# Side-chain swaps in a minibinder against a CATRA system-associated protein

The starting design is a helical minibinder of 86 residues that lays its second and fourth helices against a CATRA system-associated protein from Actinomycetes.

Target sequence: MEDDIRDDALSLLREALAWRLIGDRWRAVDRALDGMAAALERGEADAFRRVLHDLELAGPTRVVPIEGASVLPAPEPVRERINQLVHTLAEVDRPDRRSPQDDRDVAAD

Starting design: NAVKEFAKLLKELEKNVSEDEVDDALREIHKKYEKIKPHASRKTTIKVLKLIIKFLKELKKKFPEPRKRIKRAIKFYEHELKEAEQ

The predicted pose of the binder on its target:
Amino acid sequence: MEDDIRDDALSLLREALAWRLIGDRWRAVDRALDGMAAALERGEADAFRRVLHDLELAGPTRVVPIEGASVLPAPEPVRERINQLVHTLAEVDRPDRRSPQDDRDVAAD
Amino acid sequence: NAVKEFAKLLKELEKNVSEDEVDDALREIHKKYEKIKPHASRKTTIKVLKLIIKFLKELKKKFPEPRKRIKRAIKFYEHELKEAEQ
Repeated sequence: MEDDIRDDALSLLREALAWRLIGDRWRAVDRALDGMAAALERGEADAFRRVLHDLELAGPTRVVPIEGASVLPAPEPVRERINQLVHTLAEVDRPDRRSPQDDRDVAAD
Repeated sequence: NAVKEFAKLLKELEKNVSEDEVDDALREIHKKYEKIKPHASRKTTIKVLKLIIKFLKELKKKFPEPRKRIKRAIKFYEHELKEAEQ
């Protein structure tokens, strides 16, 4: 899986921990998280990308088109899944934390 | 036809969308794309995707706050375009 997609996924998953959504939206989030986990398990980058977009679209909107339901924070099971995915994605990125000379590469941009 | 319908939608969004409404615009575009994709020819799908990508690149220039979200959407539609062009 490309580093760019992994970084976008980490960013979006961390945003989702702070979301407040109507209950129906949390079901869409839950389905997207299931799809992301499945795609990672099978190494299916195209499926992961599509489901990441589903997660993006499940997120909050500034315009509230319909009244009648309270917004809710992430349910406990959803929060647990997000944290599991964040951990999985961070592990793939960091098999070894020693990158070549983080501080000494000032000569290169 | 689907290309004209999309062009009309994108023109209206370009005219009317404020920074606070970007998320709704992205949802509306995706909803319409999903409706068209199963029934559109490969050629039509390519044309629609090019329109969407062009619009989103302009939107990204215009609105700094949602830029990251718009950038992720562009990546999605560029991937769809690559698949359609195979």

Helix 2 of the binder runs past target H53 and L57 to the loop spanning G59 to V63. Helix 4 meets a highly charged surface: its R69, R72 and K75 face the target's acidic D4, D8, E15 and E56, while its E80 and E83 pair with target R50. Between these groups, binder F76 rests on target R50 and H53. All structures and binding effects described here come from computation, not experiment. Each mutant is built on the best design so far, called the template, and compared with it.

## R to M at position 69

Binder R69 lies against target E56 and forms salt bridges with both E15 and E56. With methionine in its place, the mutant ranks better and becomes the template.

M69 still packs against target E56, though binder E80 and E83 lose their bridges to target R50 and binder K37 is no longer near that like charge. The swap may relieve crowding of positive charge, since binder R72 engages the same glutamates.

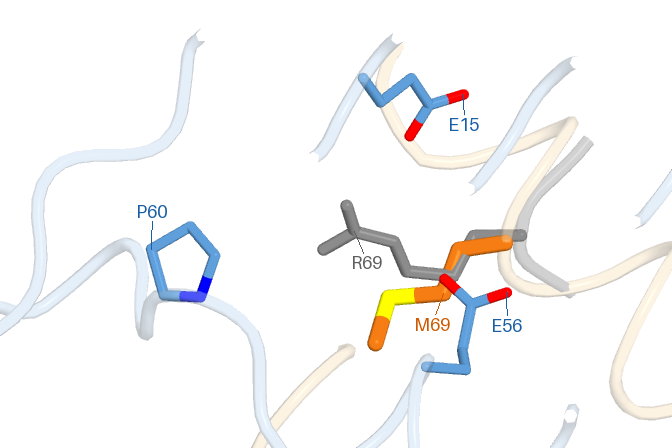
R to M at position 69, with the old side chain in gray, the new one in orange and target E15, E56 and P60 in blue. Throughout, dashed lines are the polar contacts of just the one model drawn; the discussion ignores those that don't recur across predictions.

## R to K at position 72

This swap keeps the charge of binder R72, which touches target D8 and bridges to E15 and E56. Predicted affinity falls sharply.

K72 lies against target E56 but forms neither salt bridge, and binder M69 loses its contact there. Charge alone appears insufficient: arginine's broad guanidinium group can span neighboring carboxylates in a way that lysine's amine probably cannot.

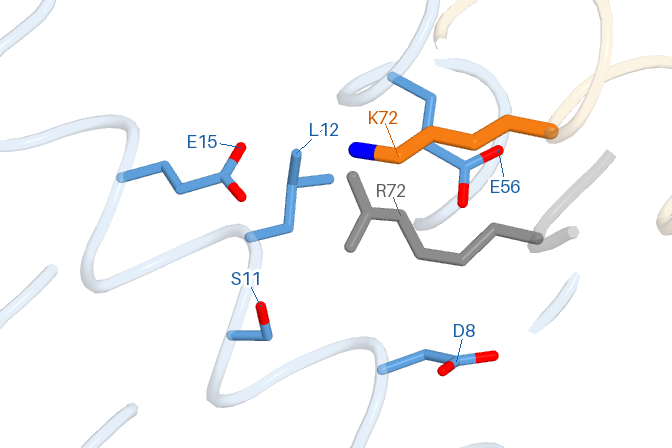
R to K at position 72, beside target D8, S11, L12, E15 and E56.

## L to I at position 26 and R to Q at position 27

Binder L26 only grazes target L57. Its neighbor R27 packs against L57, hydrogen-bonds to the target backbone at L57 and G59, and sits near the like charge of target R25. The double mutant scores far below the template.

No reliable bound arrangement emerges, so there are no new contacts to inspect. A β-branched isoleucine could disturb the helix, or glutamine could fit the site poorly, but the effects cannot be separated.

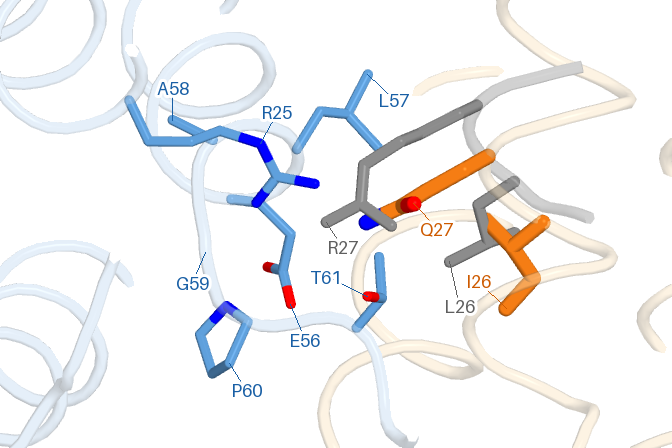
L to I at position 26 and R to Q at position 27, near target R25 and E56 through T61.

## D to E at position 20 and F to L at position 76

In the template, binder D20 touches target R62 and V63, and the ring of binder F76 covers target R50 and H53. Swapping both greatly reduces predicted binding.

The mutant cannot be placed on the target with confidence. Loss of the flat ring, a good partner for arginine and histidine, is a plausible cause, although the longer acid at position 20 may contribute.

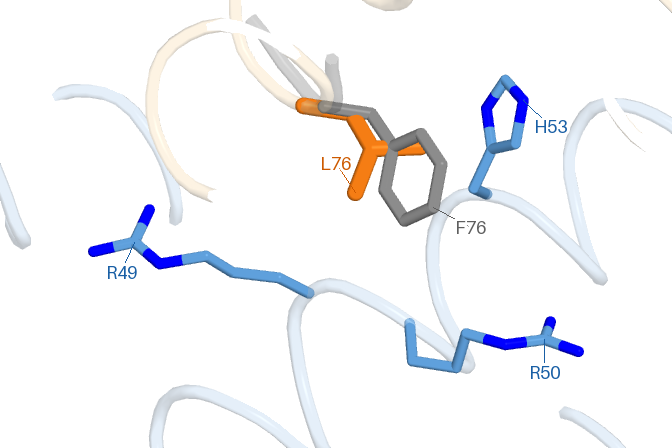
F to L at position 76, with target R49, R50 and H53.

## K to N at position 75

Binder K75 lies along target D4 and D8, forming salt bridges with both. The asparagine mutant scores far above the template and takes its place.

N75 hydrogen-bonds to target D8. Nearby, binder K71 gains a salt bridge to D8, and binder R72 gains a hydrogen bond to target S11. A short, neutral side chain may let its neighbors settle more favorably on the acidic patch, outweighing the lost bridges.

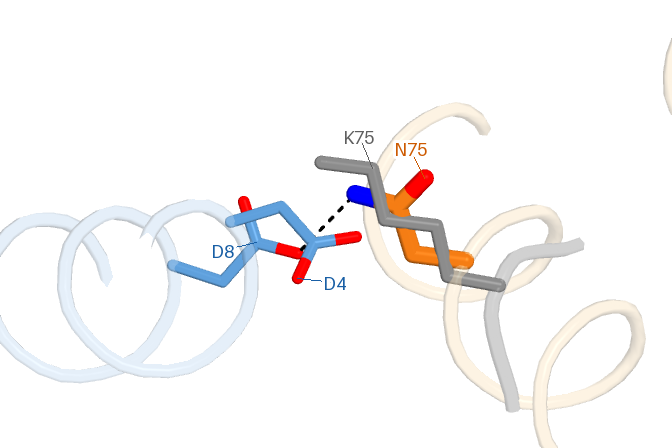
K to N at position 75, opposite target D4 and D8.

## F to D at position 76

The ring of binder F76 now contacts target R49, R50 and H53. With aspartate there, the design ranks far worse.

The prediction yields no trustworthy complex. Although an acid might seem to complement the target's arginines, this spot probably needs a broad packing surface, and aspartate is both small and costly to withdraw from water.

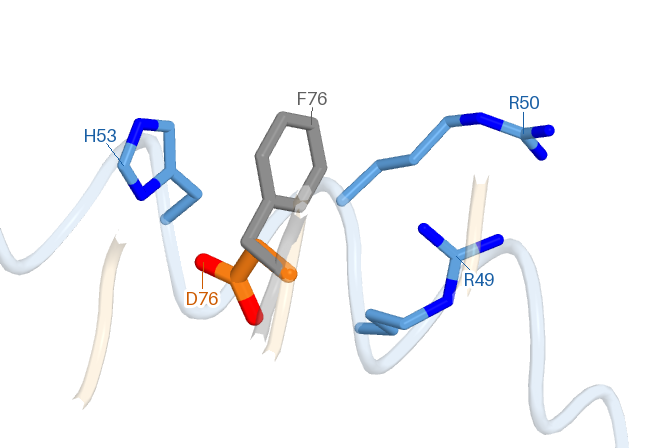
F to D at position 76, with the mutant overlaid on the template's pose beside target R49, R50 and H53.

## R to P at position 27

Proline replaces binder R27, which rests on target L57 and donates hydrogen bonds to the backbone of L57 and G59. Predicted binding is essentially unchanged, and the template keeps arginine.

P27 still packs against target L57. Binder D23 loses its bond to the backbone of target R62, while binder H79 gains contact with target E2 and D4. The arginine's hydrogen bonds thus seem dispensable, perhaps because repulsion from target R25 offsets their value.

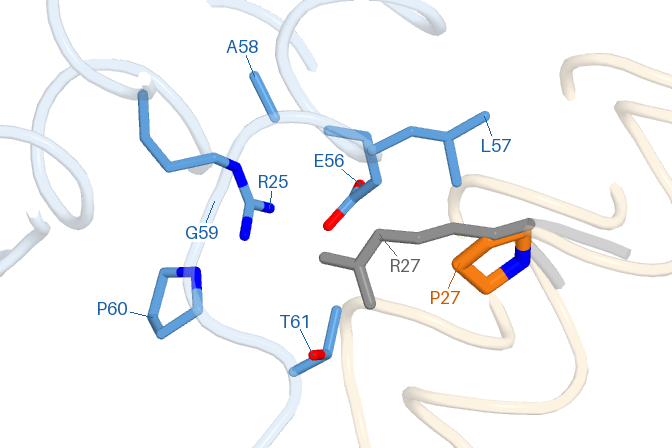
R to P at position 27, with target R25 and the stretch from E56 to T61.

## E to K at position 80

Binder E80 forms salt bridges with target R49 and R50 in the current template. When its charge is reversed, predicted affinity falls steeply.

K80 puts a positive charge beside target R50, and binder F76 loses its packing against that arginine. The likely cost combines lost attraction, new repulsion and disturbance of the neighboring aromatic contact.

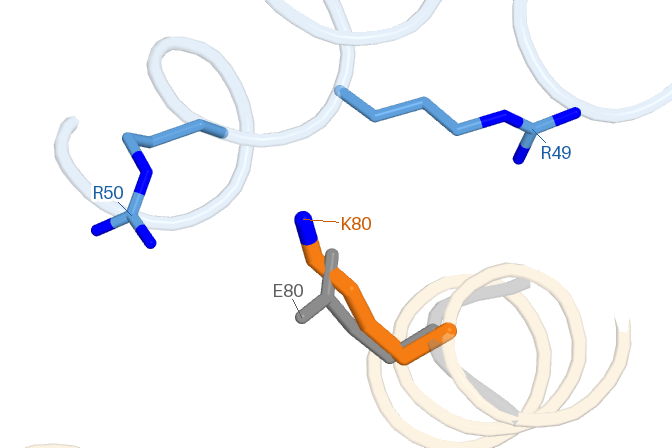
E to K at position 80, facing target R49 and R50.

## H to Y at position 30 and H to G at position 79

Binder H30 sits on target H53 and L57, while binder H79 hydrogen-bonds to target D4 and touches I5 and R49. Together the swaps improve predicted binding, and both are carried forward.

Y30 keeps the same partners, G79 has only marginal contact with target R49, and binder E83 now packs against target D46. Tyrosine's larger ring may cover its site more fully, but removing the other histidine could also help, and neither swap is tested alone.

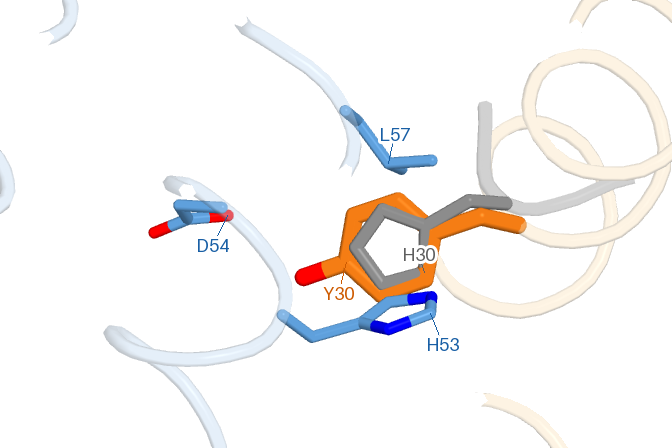
H to Y at position 30, next to target H53, D54 and L57.

## E to A at position 19

At the edge of the interface, binder E19 just brushes target R62. The alanine mutant scores about level with the template and is not retained.

A19 makes no persistent contact with the target, and the result suggests that the glutamate contributes little despite the opposite charge nearby.

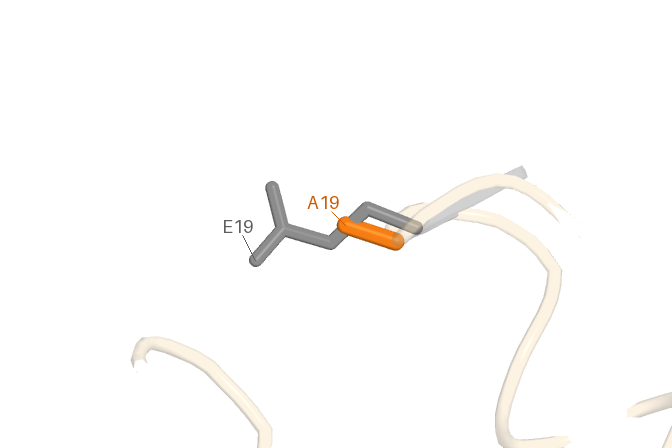
E to A at position 19, with no target residue near enough to be drawn.

## D to E at position 24

This swap lengthens binder D24, which makes only slight contact with target T61 in the template. The ranking hardly moves, so aspartate stays.

E24 skims target V63 instead. Exchanging one glancing loop contact for another apparently matters little.

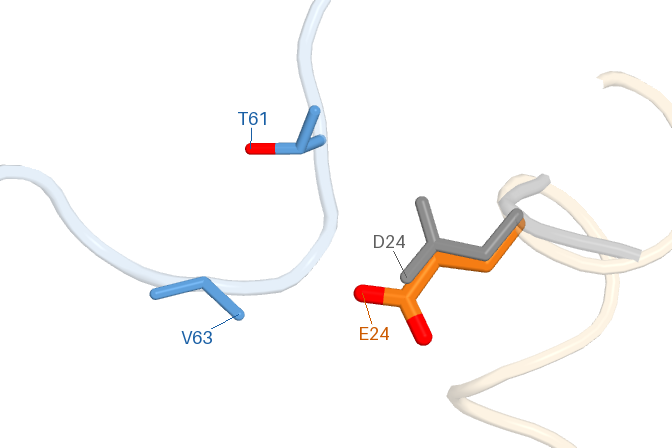
D to E at position 24, near target T61 and V63.

## R to Q at position 72

Binder R72 now packs against target D8 and L12, hydrogen-bonds to S11 and bridges to E15 and E56. The glutamine mutant ranks far worse.

Its placement on the target is too uncertain to assign contacts. Glutamine can form hydrogen bonds, but presumably lacks the reach and charge needed to hold the target's glutamates.

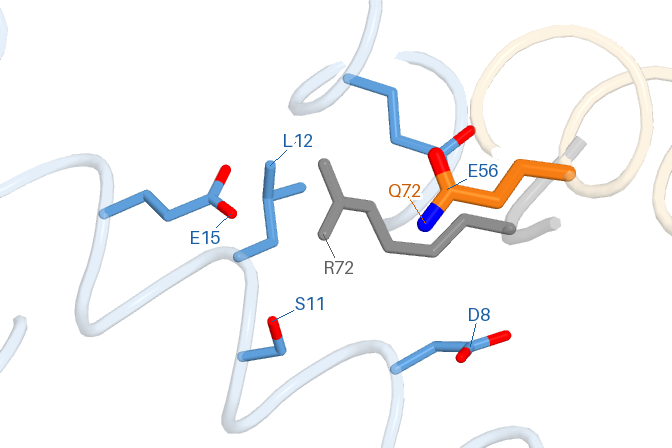
R to Q at position 72, with target D8, S11, L12, E15 and E56.

## R to W at position 72

Tryptophan puts a large aromatic group where binder R72 lies across target D8 and L12 and bonds to S11, E15 and E56. Predicted binding is strongly reduced.

W72 contacts target L12 and E56 without the arginine's polar bonds. Binder M69, N75 and F76 also lose contacts with target E56, D8 and R49, respectively. Target R62 gains a bridge to binder E19 but also meets the like charge of binder R67. Bulk seems to unsettle the interface without replacing the charge pairing.

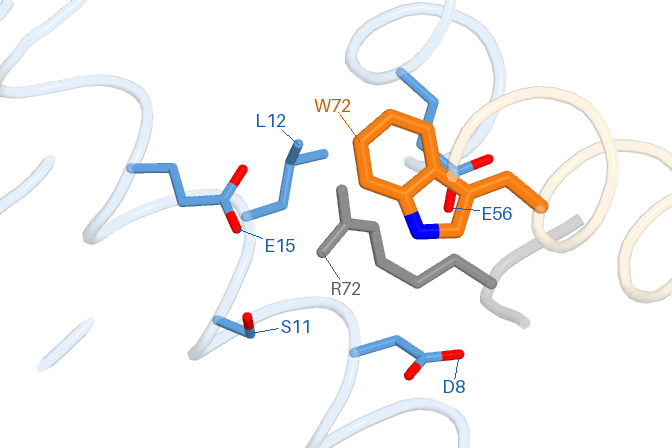
R to W at position 72, among target D8, S11, L12, E15 and E56.

## D to R at position 20

Binder D20, now only in light contact with target R62 and V63, has its charge reversed. Predicted affinity holds roughly steady, and the template is kept.

R20 scarcely reaches target R62. Unlike position 80, this position probably engages the target too loosely for its charge to matter.

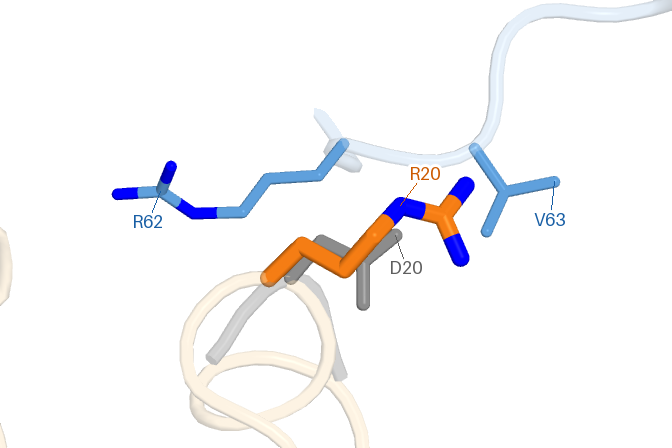
D to R at position 20, beside target R62 and V63.

## R to H at position 27 and A to L at position 73

Binder R27 lies on target L57 and bonds to the backbone of L57 and G59, while the small binder A73 just reaches target H53. This mutant scores far below the template.

H27 retains the packing and hydrogen bond at target L57 but loses G59, and L73 packs against target H53. These contacts do not readily explain the drop. Since proline is tolerated at position 27, crowding by leucine is a reasonable suspicion, though no mutant isolates it.

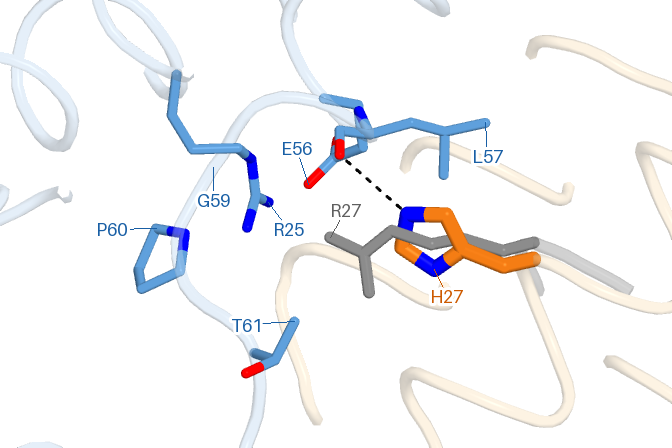
R to H at position 27, near target R25, E56, L57 and G59 through T61.

## R to F at position 72

Phenylalanine offers a flat, uncharged ring in place of binder R72 and its contacts with target D8, S11, L12, E15 and E56. Predicted affinity falls by a wide margin.

No dependable binding mode is found. Taken with lysine, glutamine and tryptophan, the result suggests that this site needs arginine's combination of length, charge and hydrogen-bonding geometry.

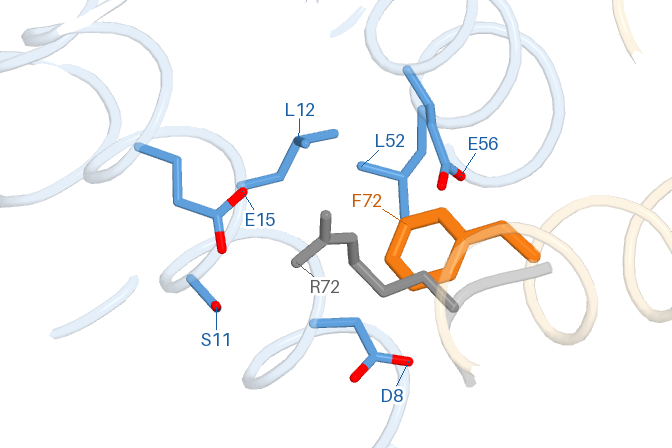
R to F at position 72, with target D8, S11, L12, E15, L52 and E56.

## The design with M69, N75, Y30 and G79

The best design carries R to M at position 69, K to N at position 75, H to Y at position 30 and H to G at position 79. It ranks far better than the starting design, and its interface is predicted with confidence.

Final design: NAVKEFAKLLKELEKNVSEDEVDDALREIYKKYEKIKPHASRKTTIKVLKLIIKFLKELKKKFPEPRKMIKRAINFYEGELKEAEQ

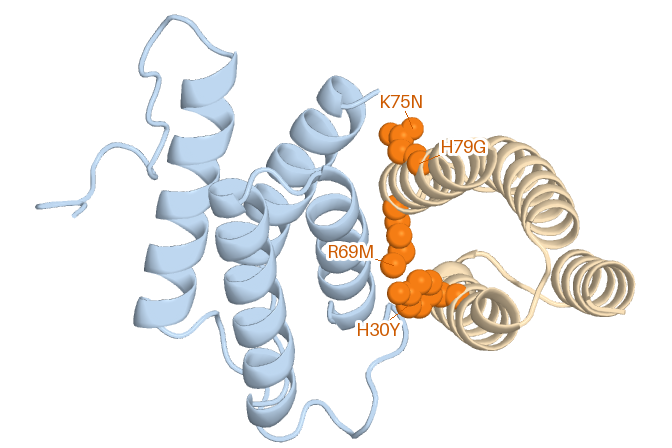
The final complex, with the target in pale blue, the binder in pale orange and side chains that differ from the start as orange spheres.

## What this target wants from a binder

The predictions most clearly favor arginine at binder position 72, lying across target D8 and L12 and bonding to S11, E15 and E56. Beside it, they prefer neutral residues to the original positive ones: methionine at 69 against target E56, and asparagine at 75, which shares target D8 with binder K71.

Farther along helix 4, they favor an aromatic ring at 76 against target R49, R50 and H53, and an acid at 80, which joins binder E83 in pairing with those arginines. Helix 2 covers target H53 and L57, where tyrosine at 30 is favored in combination with glycine at 79. Position 27 accepts arginine or proline, both of which touch target L57, and the peripheral positions 19, 20 and 24 are indifferent to the single swaps tried.

The predictions argue against replacing binder R72, putting an acid at 76 or placing a positive charge at 80. They also disfavor the binder pairs I26 with Q27, E20 with L76, and H27 with L73, although the share of each swap remains unresolved.